The target is a discoidin domain-containing protein from Pseudomonadota, and the sequence shown may be one domain of it.

Target sequence: MIIDGDLMFSDKQDVSATGYSSNTVEIHPNLSPAGLDMAVQIVVRSASSEAATLTVELETSSDNTAWAKVAGVAKPSGEAVFSLSLNNVAGLRKYLRLRYVVSGAFNIMSMLVAGSGFSSAARVGNLPARGQE

Starting binder, a nanobody (residues in both chains are numbered sequentially): QVQLVESGGGLVQAGGSLRLSCTASGRTSSIKVMAWFRQAPGKERDRVSAILFSIGYTWYHDSVKGRFTISRDNAKNTVYLQMNSLKPEDTAVYYCAASRSNDFSFESRYDYWGQGTQVTVSS

Predicted structure:
């Protein structure tokens, strides 16, 4: 899996209370989810206990000051890797951020990814997926 | 019913390298994660590295980042731990473990365990 730093909401962020991703992600205004599978990929690198809970909410903004929630997903039990699909999310604007609603503490890596419609540099300019930390 | 067999442990001088192998056999199609743990004498067992099969995500404990590399040979049902720049504090019994779930964070999520292989790093 290839990680573009401009698409990372959180890079190994410690989340011990409900709050926001350390980064915002800027999307191009003419990007369309129609025909392009986009998602927020979340990797939970550690959690304080098996009973800890995490819900990830996607927020969007035109001006990076007024934010609206447009989607969310609860971390499934027994899954350290999960995603929030953007394919049917209406009203996406220029800026995105995540809100982490937690019980317990987490270390999180999260990023905006293109789905299976993109490939390595041999196709639309994406690089092959690679393992990373 | 999955069996895990580790190999590649031994004695090595500080600064040296070893490669551990873990070969899975039996009903391996259900495995989603493989990981390496280690336990030094008198210490709790710690997770060293993990690989999630679904997306190829690799995880490393901070104490081994940049020195150890986990990799997978799917054709041989084998994962490897390449250990470079070894230090005496890396001395431990190393265990291979496998999970049927993608939750790699907790030792309790690992369904199958190898018998362990000793790694000793001399100064």
């Amino acid at each position: 899996m290839i990680i573009d730093g401009d698409l990372m909401f959180s890079d190994k962020q410690d989340v011990s209370a409900t709050g926001y991703s350390s980064n915002t992600v800027e999307i191009h205004p003419n990007l369309s989810p129609a025909g392009l599978d986009m998602a927020v990929q979340i990797v939970v690198r550690s959690a304080s206990s098996e009973a800890a809970t995490l819900t990830v909410e996607l927020e969007t903004s035109s001006d990076n000051t007024a934010w609206a929630k447009v989607a969310g997903v609860a971390k499934p039990s027994g899954e350290a890797v999960f995603s929030l699909s953007l394919n049917n999310v209406a009203g996406l604007r220029k800026y995105l951020r995540l809100r982490y609603v937690v019980s317990g503490a987490f270390n999180i890596m999260s990023m905006l990814v293109a789905g299976s419609g993109f490939s390595s540099a041999a196709r639309v300019g994406n690089l092959p997926a690679r393992g990373q930390e | 019913q999955v069996q895990l067999v580790e190999s590649g442990g031994g004695l090595v001088q500080a600064g040296g390298s070893l490669r551990l192998s873990c070969t899975a056999s039996g009903r391996t199609s259900s495995i989603k994660v493989m990981a390496w743990f280690r336990q030094a004498p008198g210490k709790e067992r710690d997770r060293v590295s993990a690989i999630l099969f679904s997306i190829g995500y690799t995880w490393y404990h901070d104490s081994v980042k940049g020195r150890f590399t986990i990799s997978r040979d799917n054709a041989k049902n084998t994962v490897y731990l390449q250990m470079n720049s070894l230090k005496p504090e890396d001395t431990a019994v190393y265990y291979c473990a496998a999970s049927r779930s993608n939750d790699f964070s907790f030792e309790s999520r690992y369904d199958y365990w190898g018998q362990g292989t000793q790694v000793t790093v001399s100064s």

Every structure described here, and every rise, fall or lack of change in binding, is a computational estimate and not a laboratory measurement.

## Phenylalanine 104 to tyrosine

The first change was phenylalanine 104 to tyrosine, in CDR3, the longest of the binder's three variable loops. The starting design served as the first incumbent. Its modelled complex placed the binder too uncertainly to say what Phe104 touched.

With phenylalanine 104 to tyrosine, predicted binding to the target went downward, so the incumbent kept Phe104. The variant's placement was equally uncertain, and contacts cannot explain the result. The two side chains share an aromatic ring and differ by one hydroxyl group, so one possibility is that the added polarity was unwelcome here.

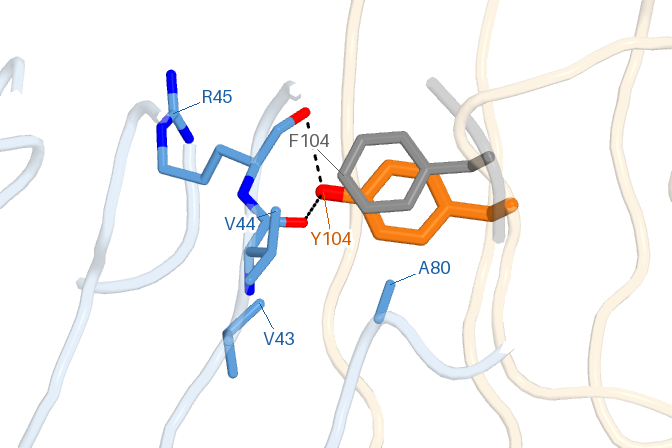
Phenylalanine 104 to tyrosine, with the old side chain in gray, the new one in orange and the target's Val43, Val44, Arg45 and Ala80 in blue. Throughout, dashed lines are the polar contacts of just the one model drawn; some don't hold up in repeat predictions, and the text doesn't count them.

## Aspartate 103 to asparagine

The next variant altered the neighboring CDR3 residue, aspartate 103 to asparagine. The two side chains are nearly the same size, but aspartate carries a negative charge and asparagine carries none. The incumbent's uncertain pose again left the old contacts unknown.

The aspartate 103 to asparagine variant was scored, and the predicted verdict was detrimental. Asp103 stayed. No dependable pose came with the new residue either. Since charge is the main difference between the two, its loss is a reasonable suspect, though no contact was there to confirm it.

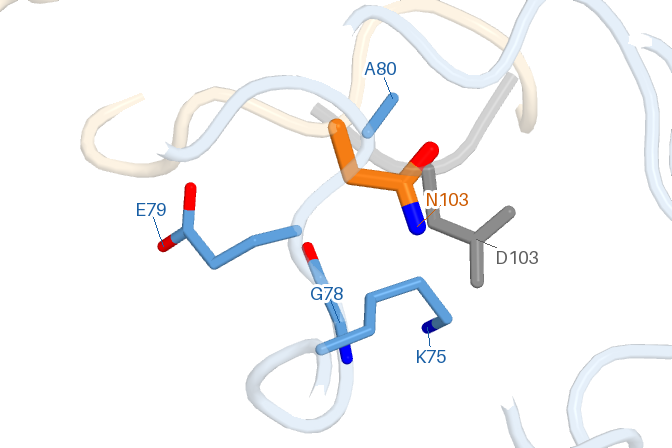
Aspartate 103 to asparagine, shown with the target's Lys75, Gly78, Glu79 and Ala80.

## Phenylalanine 106 to leucine

Further along CDR3, the change was phenylalanine 106 to leucine. Both side chains are hydrophobic, but leucine is smaller and lacks the flat aromatic ring. What Phe106 touched in the incumbent could not be read from the model.

The binder with phenylalanine 106 to leucine was predicted to underperform the incumbent, which therefore went forward unchanged. The leucine's own surroundings were just as unclear. The result would fit a position that uses the size or aromatic character of phenylalanine, but that is an inference from chemistry alone.

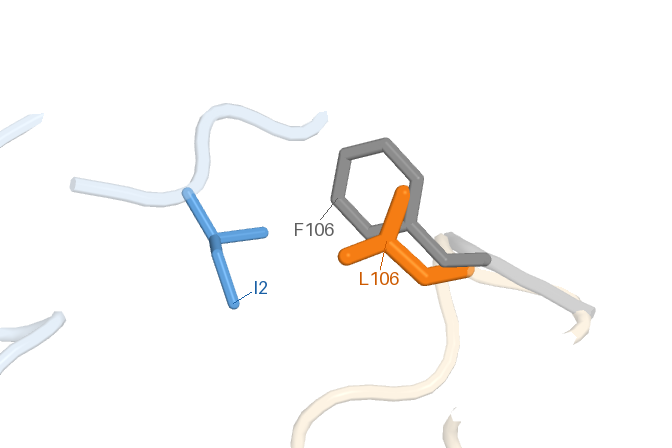
Phenylalanine 106 to leucine, with the old binder laid onto the new pose and the target's Ile2 drawn.

## Phenylalanine 106 to glutamate

The same CDR3 position was then given a very different side chain, phenylalanine 106 to glutamate. This replaced a nonpolar ring with a flexible, negatively charged chain. The starting contacts of Phe106 were still undefined.

Predicted binding after phenylalanine 106 to glutamate was worse than that of the incumbent, and Phe106 was retained. The model gave no reliable placement for Glu106. A likely reason is that a charged group could not replace whatever nonpolar contact the ring provided.

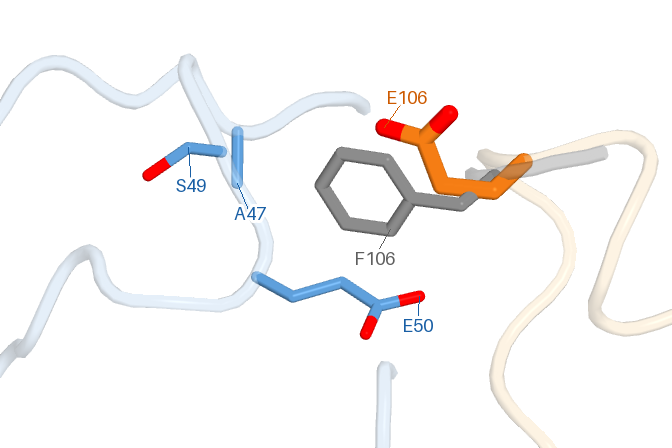
Phenylalanine 106 to glutamate, shown with the target's Ala47, Ser49 and Glu50.

## Tyrosine 57 to serine

Attention moved to CDR2, another of the variable loops, with tyrosine 57 to serine. Serine keeps a hydroxyl group but loses the whole aromatic ring. The incumbent's model did not show reliably what Tyr57 met on the target.

Tyrosine 57 to serine yielded a binder that, compared with the incumbent, was predicted to grip the target less firmly. Tyr57 remained in place. Contacts were unresolved after the change too, so the most that can be said is that the small serine probably gave up surface the ring could have covered.

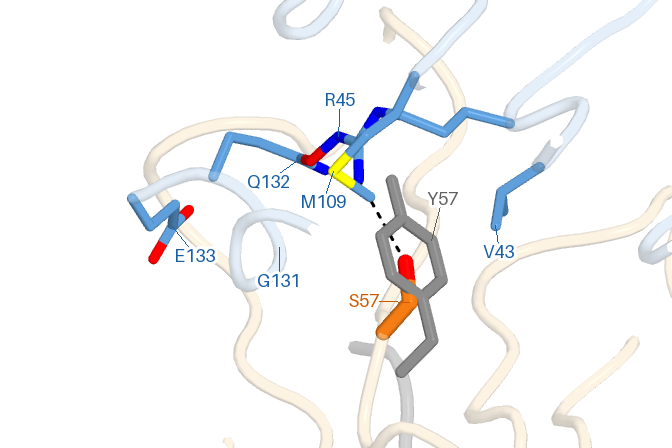
Tyrosine 57 to serine, shown with the target's Val43, Arg45, Met109, Gly131, Gln132 and Glu133.

## Tryptophan 59 to aspartate

Also in CDR2, the next change was tryptophan 59 to aspartate, which exchanged the largest aromatic side chain for a short, negatively charged one. As before, the contacts of Trp59 could not be established.

When tryptophan 59 to aspartate was assessed, the binder was predicted to outperform the incumbent by a large margin. Asp59 was carried forward in a new incumbent. The model now showed Asp59 in a salt bridge with the target's Arg45. Opposite charges suit each other, so this pairing may have contributed. With no trustworthy pose beforehand, however, its share of the gain cannot be judged.

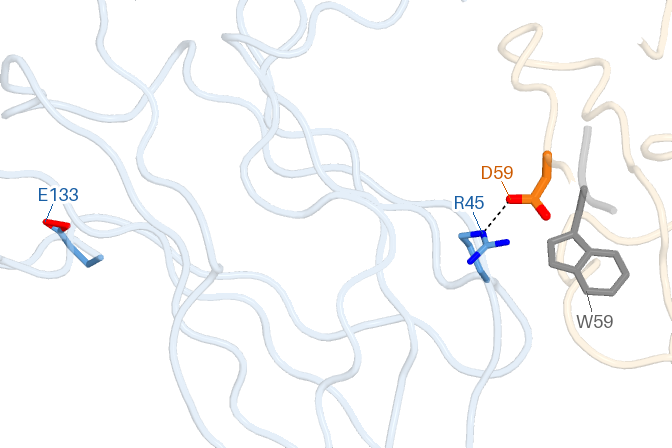
Tryptophan 59 to aspartate, shown with the target's Arg45 and Glu133.

## Leucine 52 to arginine

The next change was leucine 52 to arginine, in CDR2. In the incumbent, Leu52 rested against the target's Val81, one hydrophobic side chain against another.

For leucine 52 to arginine, the direction of predicted binding to the target was downward, and steeply so. The incumbent kept Leu52. The variant no longer had a dependable pose, so Arg52's contacts are unknown. A long, positively charged side chain is a poor substitute for a nonpolar one beside valine, which is the likely reason for the drop.

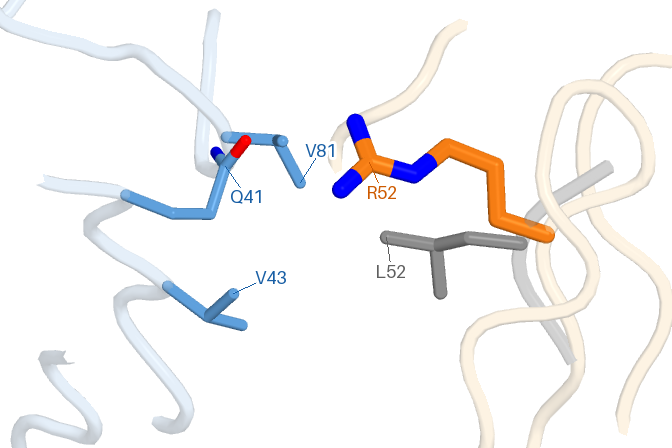
Leucine 52 to arginine, with the variant laid onto the earlier design's pose and the target's Gln41, Val43 and Val81 drawn.

## Asparagine 102 to threonine

In CDR3, the change was asparagine 102 to threonine. Asn102 made only slight contact with the target's Glu79, Ala80 and Val81.

The asparagine 102 to threonine variant was scored, and the predicted verdict was beneficial. Thr102 joined Asp59 in the new incumbent. The side chain of Thr102 now hydrogen-bonded to Glu79 and to the backbone of Ala80 and Val81, and it also lay against Val81. The binder's own backbone at this position formed a further hydrogen bond to Glu79.

The whole pose shifted as well. The binder's Lys32 gained a salt bridge with Glu79 and its Ser105 met Ser46, while its Arg47 lost a hydrogen bond to the backbone of Arg45. Threonine combines a hydroxyl with a methyl group, which may suit this mixed polar and nonpolar patch, but the shift prevents a clean assignment of credit.

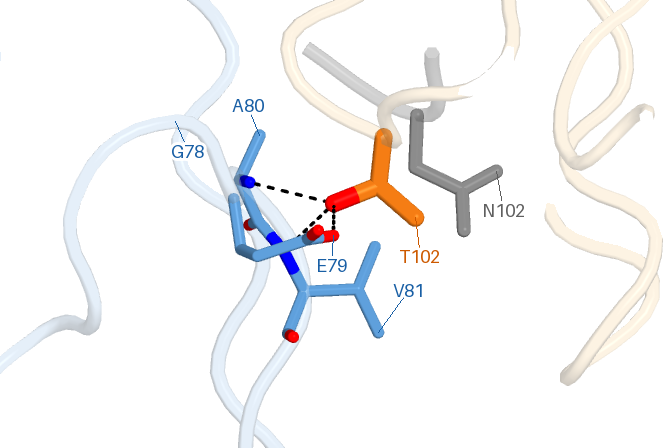
Asparagine 102 to threonine, shown with the target's Gly78, Glu79, Ala80 and Val81.

## Phenylalanine 106 to serine

Position 106 in CDR3 was tried again, this time as phenylalanine 106 to serine. The pose was now clear enough to show Phe106 lying against the target's Ala47, Ser49 and Glu50.

The binder with phenylalanine 106 to serine was predicted to underperform the incumbent badly, and Phe106 stayed. Ser106 kept only a faint contact with Glu50, and the binder's Asp103 also lost its contact with Gly78. The small, polar serine probably could not cover the surface that the ring had covered.

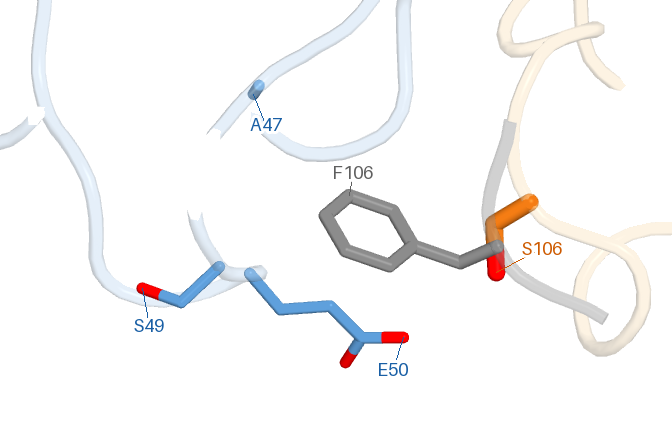
Phenylalanine 106 to serine, shown with the target's Ala47, Ser49 and Glu50.

## Aspartate 103 to serine

Also revisited in CDR3 was position 103, with aspartate 103 to serine. Asp103 sat against the target's Gly78, and the change removed its negative charge along with some of its size.

Predicted binding after aspartate 103 to serine was worse than that of the incumbent, so Asp103 was kept. Ser103 still met Gly78, which means this contact does not account for the decline. The pose moved, with the binder's Tyr57 gaining contact with Arg45 and its Ser105 losing Ser46. The missing negative charge may have mattered, but the shift leaves that uncertain.

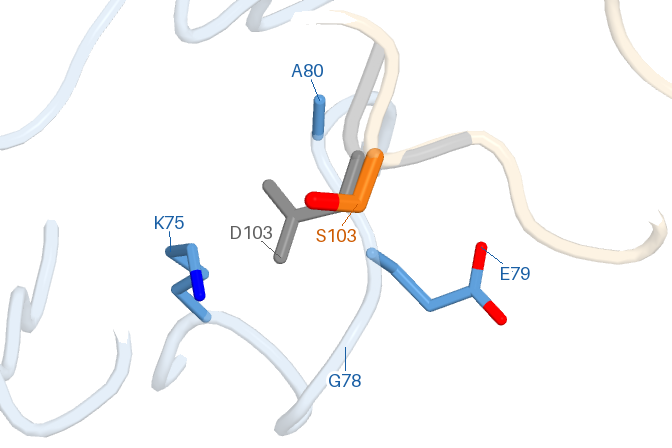
Aspartate 103 to serine, shown with the target's Lys75, Gly78, Glu79 and Ala80.

## Phenylalanine 104 to leucine

The next change, phenylalanine 104 to leucine, returned to a CDR3 ring that lay against the target's Val43, Arg45 and Ala80. Leucine is also hydrophobic, but smaller and not aromatic.

Phenylalanine 104 to leucine yielded a binder that, compared with the incumbent, was predicted to grip the target much less firmly. Phe104 remained. Leu104 only grazed the same three target residues. In a shifted pose, the binder also lost the Lys32 salt bridge with Glu79 and the contact between Ile55 and Val81, while Asp103 moved from Gly78 to Ala80. The smaller side chain probably filled the space less well.

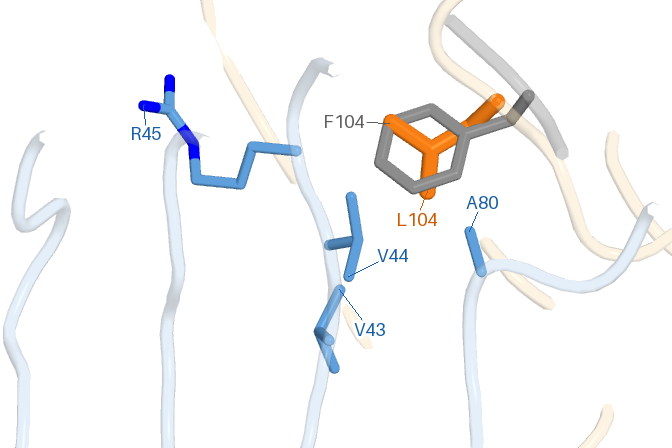
Phenylalanine 104 to leucine, shown with the target's Val43, Val44, Arg45 and Ala80.

## Glycine 56 to aspartate

In CDR2, the change was glycine 56 to aspartate, adding a charged side chain where there had been none. Gly56 had only a marginal contact with the target's Pro128.

When glycine 56 to aspartate was assessed, the binder was predicted to perform like the incumbent, which was left as it was. Asp56 had an equally marginal contact, now with Met1. A position with so little contact before and after probably has little influence on binding.

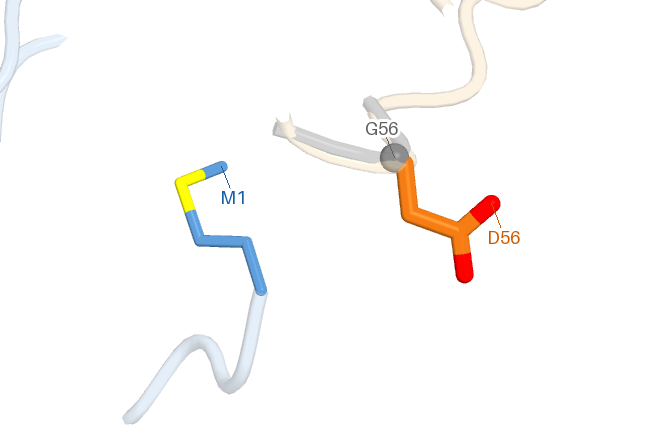
Glycine 56 to aspartate, shown with the target's Met1.

## Leucine 52 to valine

Position 52 in CDR2 came up again with a milder change, leucine 52 to valine. Leu52 still rested against the target's Val81, and valine is a slightly smaller hydrophobic residue.

For leucine 52 to valine, the direction of predicted binding to the target was upward. Val52 was carried forward with Asp59 and Thr102. It kept the contact with Val81, while elsewhere the binder's Tyr57 came to rest on Arg45 and the backbone of Asp103 hydrogen-bonded to that of Gly78. The nonpolar match was preserved, and the smaller side chain may have let the neighboring contacts form.

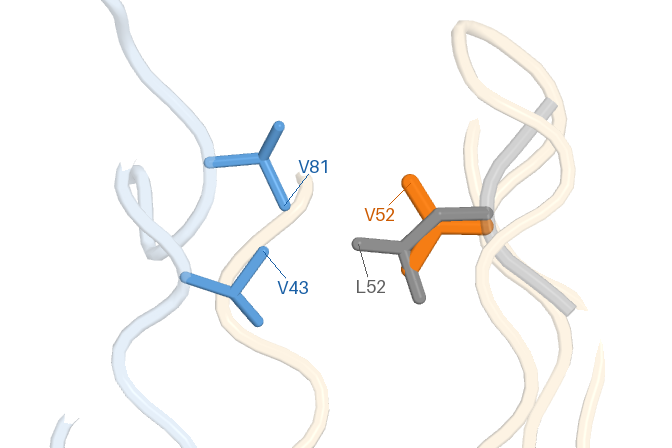
Leucine 52 to valine, shown with the target's Val43 and Val81.

## Threonine 102 to tyrosine with arginine 109 to tyrosine

This variant made two CDR3 changes together, threonine 102 to tyrosine and arginine 109 to tyrosine. Thr102 held its hydrogen bonds to Glu79, Ala80 and Val81 and its contact with Val81. Arg109 formed a salt bridge with the target's Glu50.

The variant with both changes was scored, and the predicted verdict was strongly detrimental. The incumbent kept Thr102 and Arg109. No reliable pose remained, so the new contacts are unknown. Tyrosine is much bulkier than threonine and lacks arginine's positive charge, so either change could have done harm, and the pair cannot be separated.

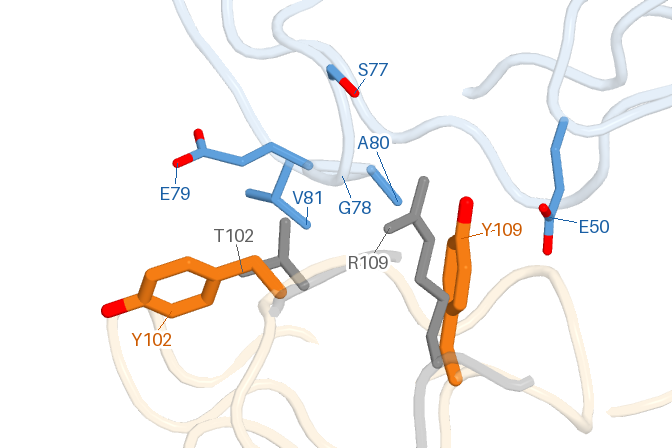
Threonine 102 to tyrosine and arginine 109 to tyrosine, shown with the target's Glu50, Ser77, Gly78, Glu79, Ala80 and Val81.

## Serine 54 to leucine

In CDR2, the change was serine 54 to leucine, from a small polar residue to a larger hydrophobic one. Ser54 had only a slight contact with the target's Val81.

The binder with serine 54 to leucine was predicted to underperform the incumbent, and Ser54 stayed. Leu54 settled against the target's Ser119. Meanwhile, the binder's Ile55 lost contact with Gln41, and the backbone hydrogen bond between Asp103 and Gly78 disappeared. A hydrophobic side chain beside a polar serine probably did not repay those losses.

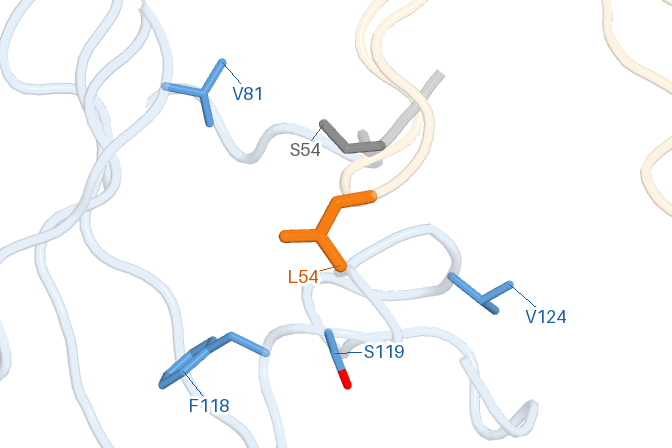
Serine 54 to leucine, shown with the target's Val81, Phe118, Ser119 and Val124.

## Aspartate 59 to tryptophan

This CDR2 change, aspartate 59 to tryptophan, restored the residue of the starting design within the improved binder. Asp59 was in a salt bridge with the target's Arg45.

Predicted binding after aspartate 59 to tryptophan was on par with that of the incumbent, which kept Asp59. Trp59 made only a faint contact with Arg45, and the binder's Lys65 came close to that same positively charged residue. Both differences look unfavorable, so the contacts do not explain the even result. The salt bridge appears to have mattered less in this context than its chemistry would suggest.

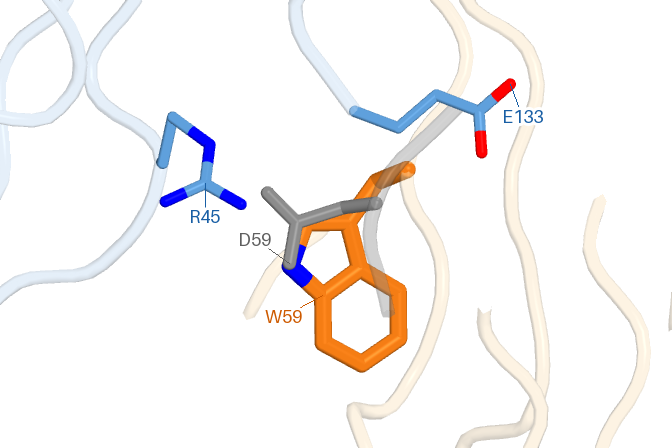
Aspartate 59 to tryptophan, shown with the target's Arg45 and Glu133.

## Aspartate 103 to glutamate with serine 105 to tyrosine

Two CDR3 changes were again made together, aspartate 103 to glutamate and serine 105 to tyrosine. Asp103 lay against the target's Gly78 and shared a backbone-to-backbone hydrogen bond with it. Ser105 touched Ser46.

The two changes yielded a binder that, compared with the incumbent, was predicted to grip the target more firmly, and both were carried forward. Glu103 formed a salt bridge with Lys75 and lay against Gly78, Glu79 and Ala80. Tyr105 covered Val44, Arg45, Ser46, Ala47 and Ala80.

There were costs: Val52 and Thr102 lost contact with Val81, and Thr102 exchanged its backbone hydrogen bond to Glu79 for one with Gly78. A longer acid that reaches a lysine, plus a broad ring, plausibly outweighed them, but neither change was tested alone.

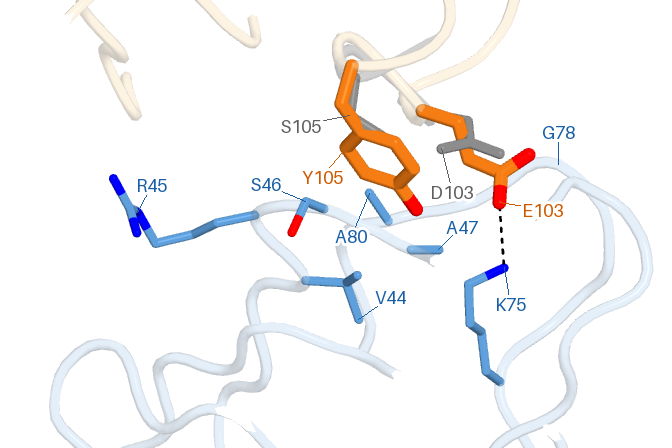
Aspartate 103 to glutamate and serine 105 to tyrosine, shown with the target's Val44, Arg45, Ser46, Ala47, Lys75, Gly78 and Ala80.

## The overall best

The last incumbent was the best of the series, with predicted binding far better than that of the starting design. It carried Val52, Asp59, Thr102, Glu103 and Tyr105.

Final binder sequence: QVQLVESGGGLVQAGGSLRLSCTASGRTSSIKVMAWFRQAPGKERDRVSAIVFSIGYTDYHDSVKGRFTISRDNAKNTVYLQMNSLKPEDTAVYYCAASRSTEFYFESRYDYWGQGTQVTVSS

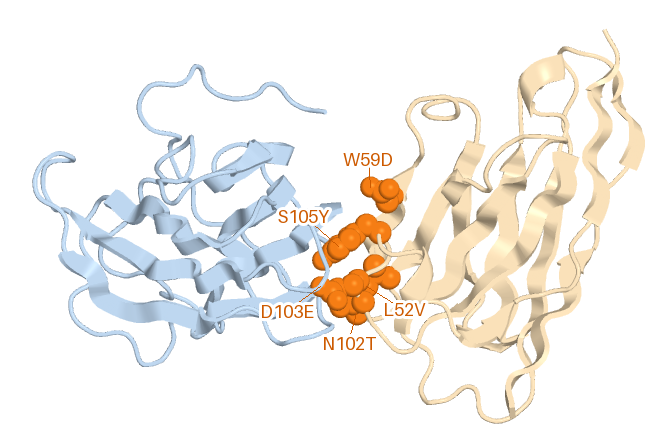
The whole final complex, with the target in pale blue, the binder in pale orange and the side chains that differ from the start as orange spheres.

## What this target wants from a binder

The predictions favor a CDR3 that supplies most of the interface. Positions 104 and 106 want phenylalanine: every replacement tried at either one was predicted to be worse, whether smaller, more polar or charged. Position 102 favors threonine, which can hydrogen-bond along the target's stretch from Glu79 to Val81. Tyrosine there is a risk, although it was tried only together with the loss of Arg109.

Position 103 favors a negative charge, since asparagine and serine both did worse. Glutamate reached Lys75, and tyrosine at 105 covered a wide strip of the target, but these two arrived together and their shares are unknown.

In CDR2, position 52 wants a modest hydrophobic residue and not a positive charge. Tyr57 is worth keeping for its ring, which in the final model met Val43, Arg45 and Met109. Position 54 is better left as a small serine, and position 56 seems to matter little. Aspartate at 59 can pair with Arg45, yet tryptophan did as well in a later design, so that salt bridge should not be counted on by itself.

Overall, the predictions favor aromatic rings over the strand residues from Val43 to Ala47, acids facing Lys75 and possibly Arg45, and compact hydrogen-bonding groups beside Glu79. They advise against trimming the CDR3 rings or placing a positive charge next to Val81.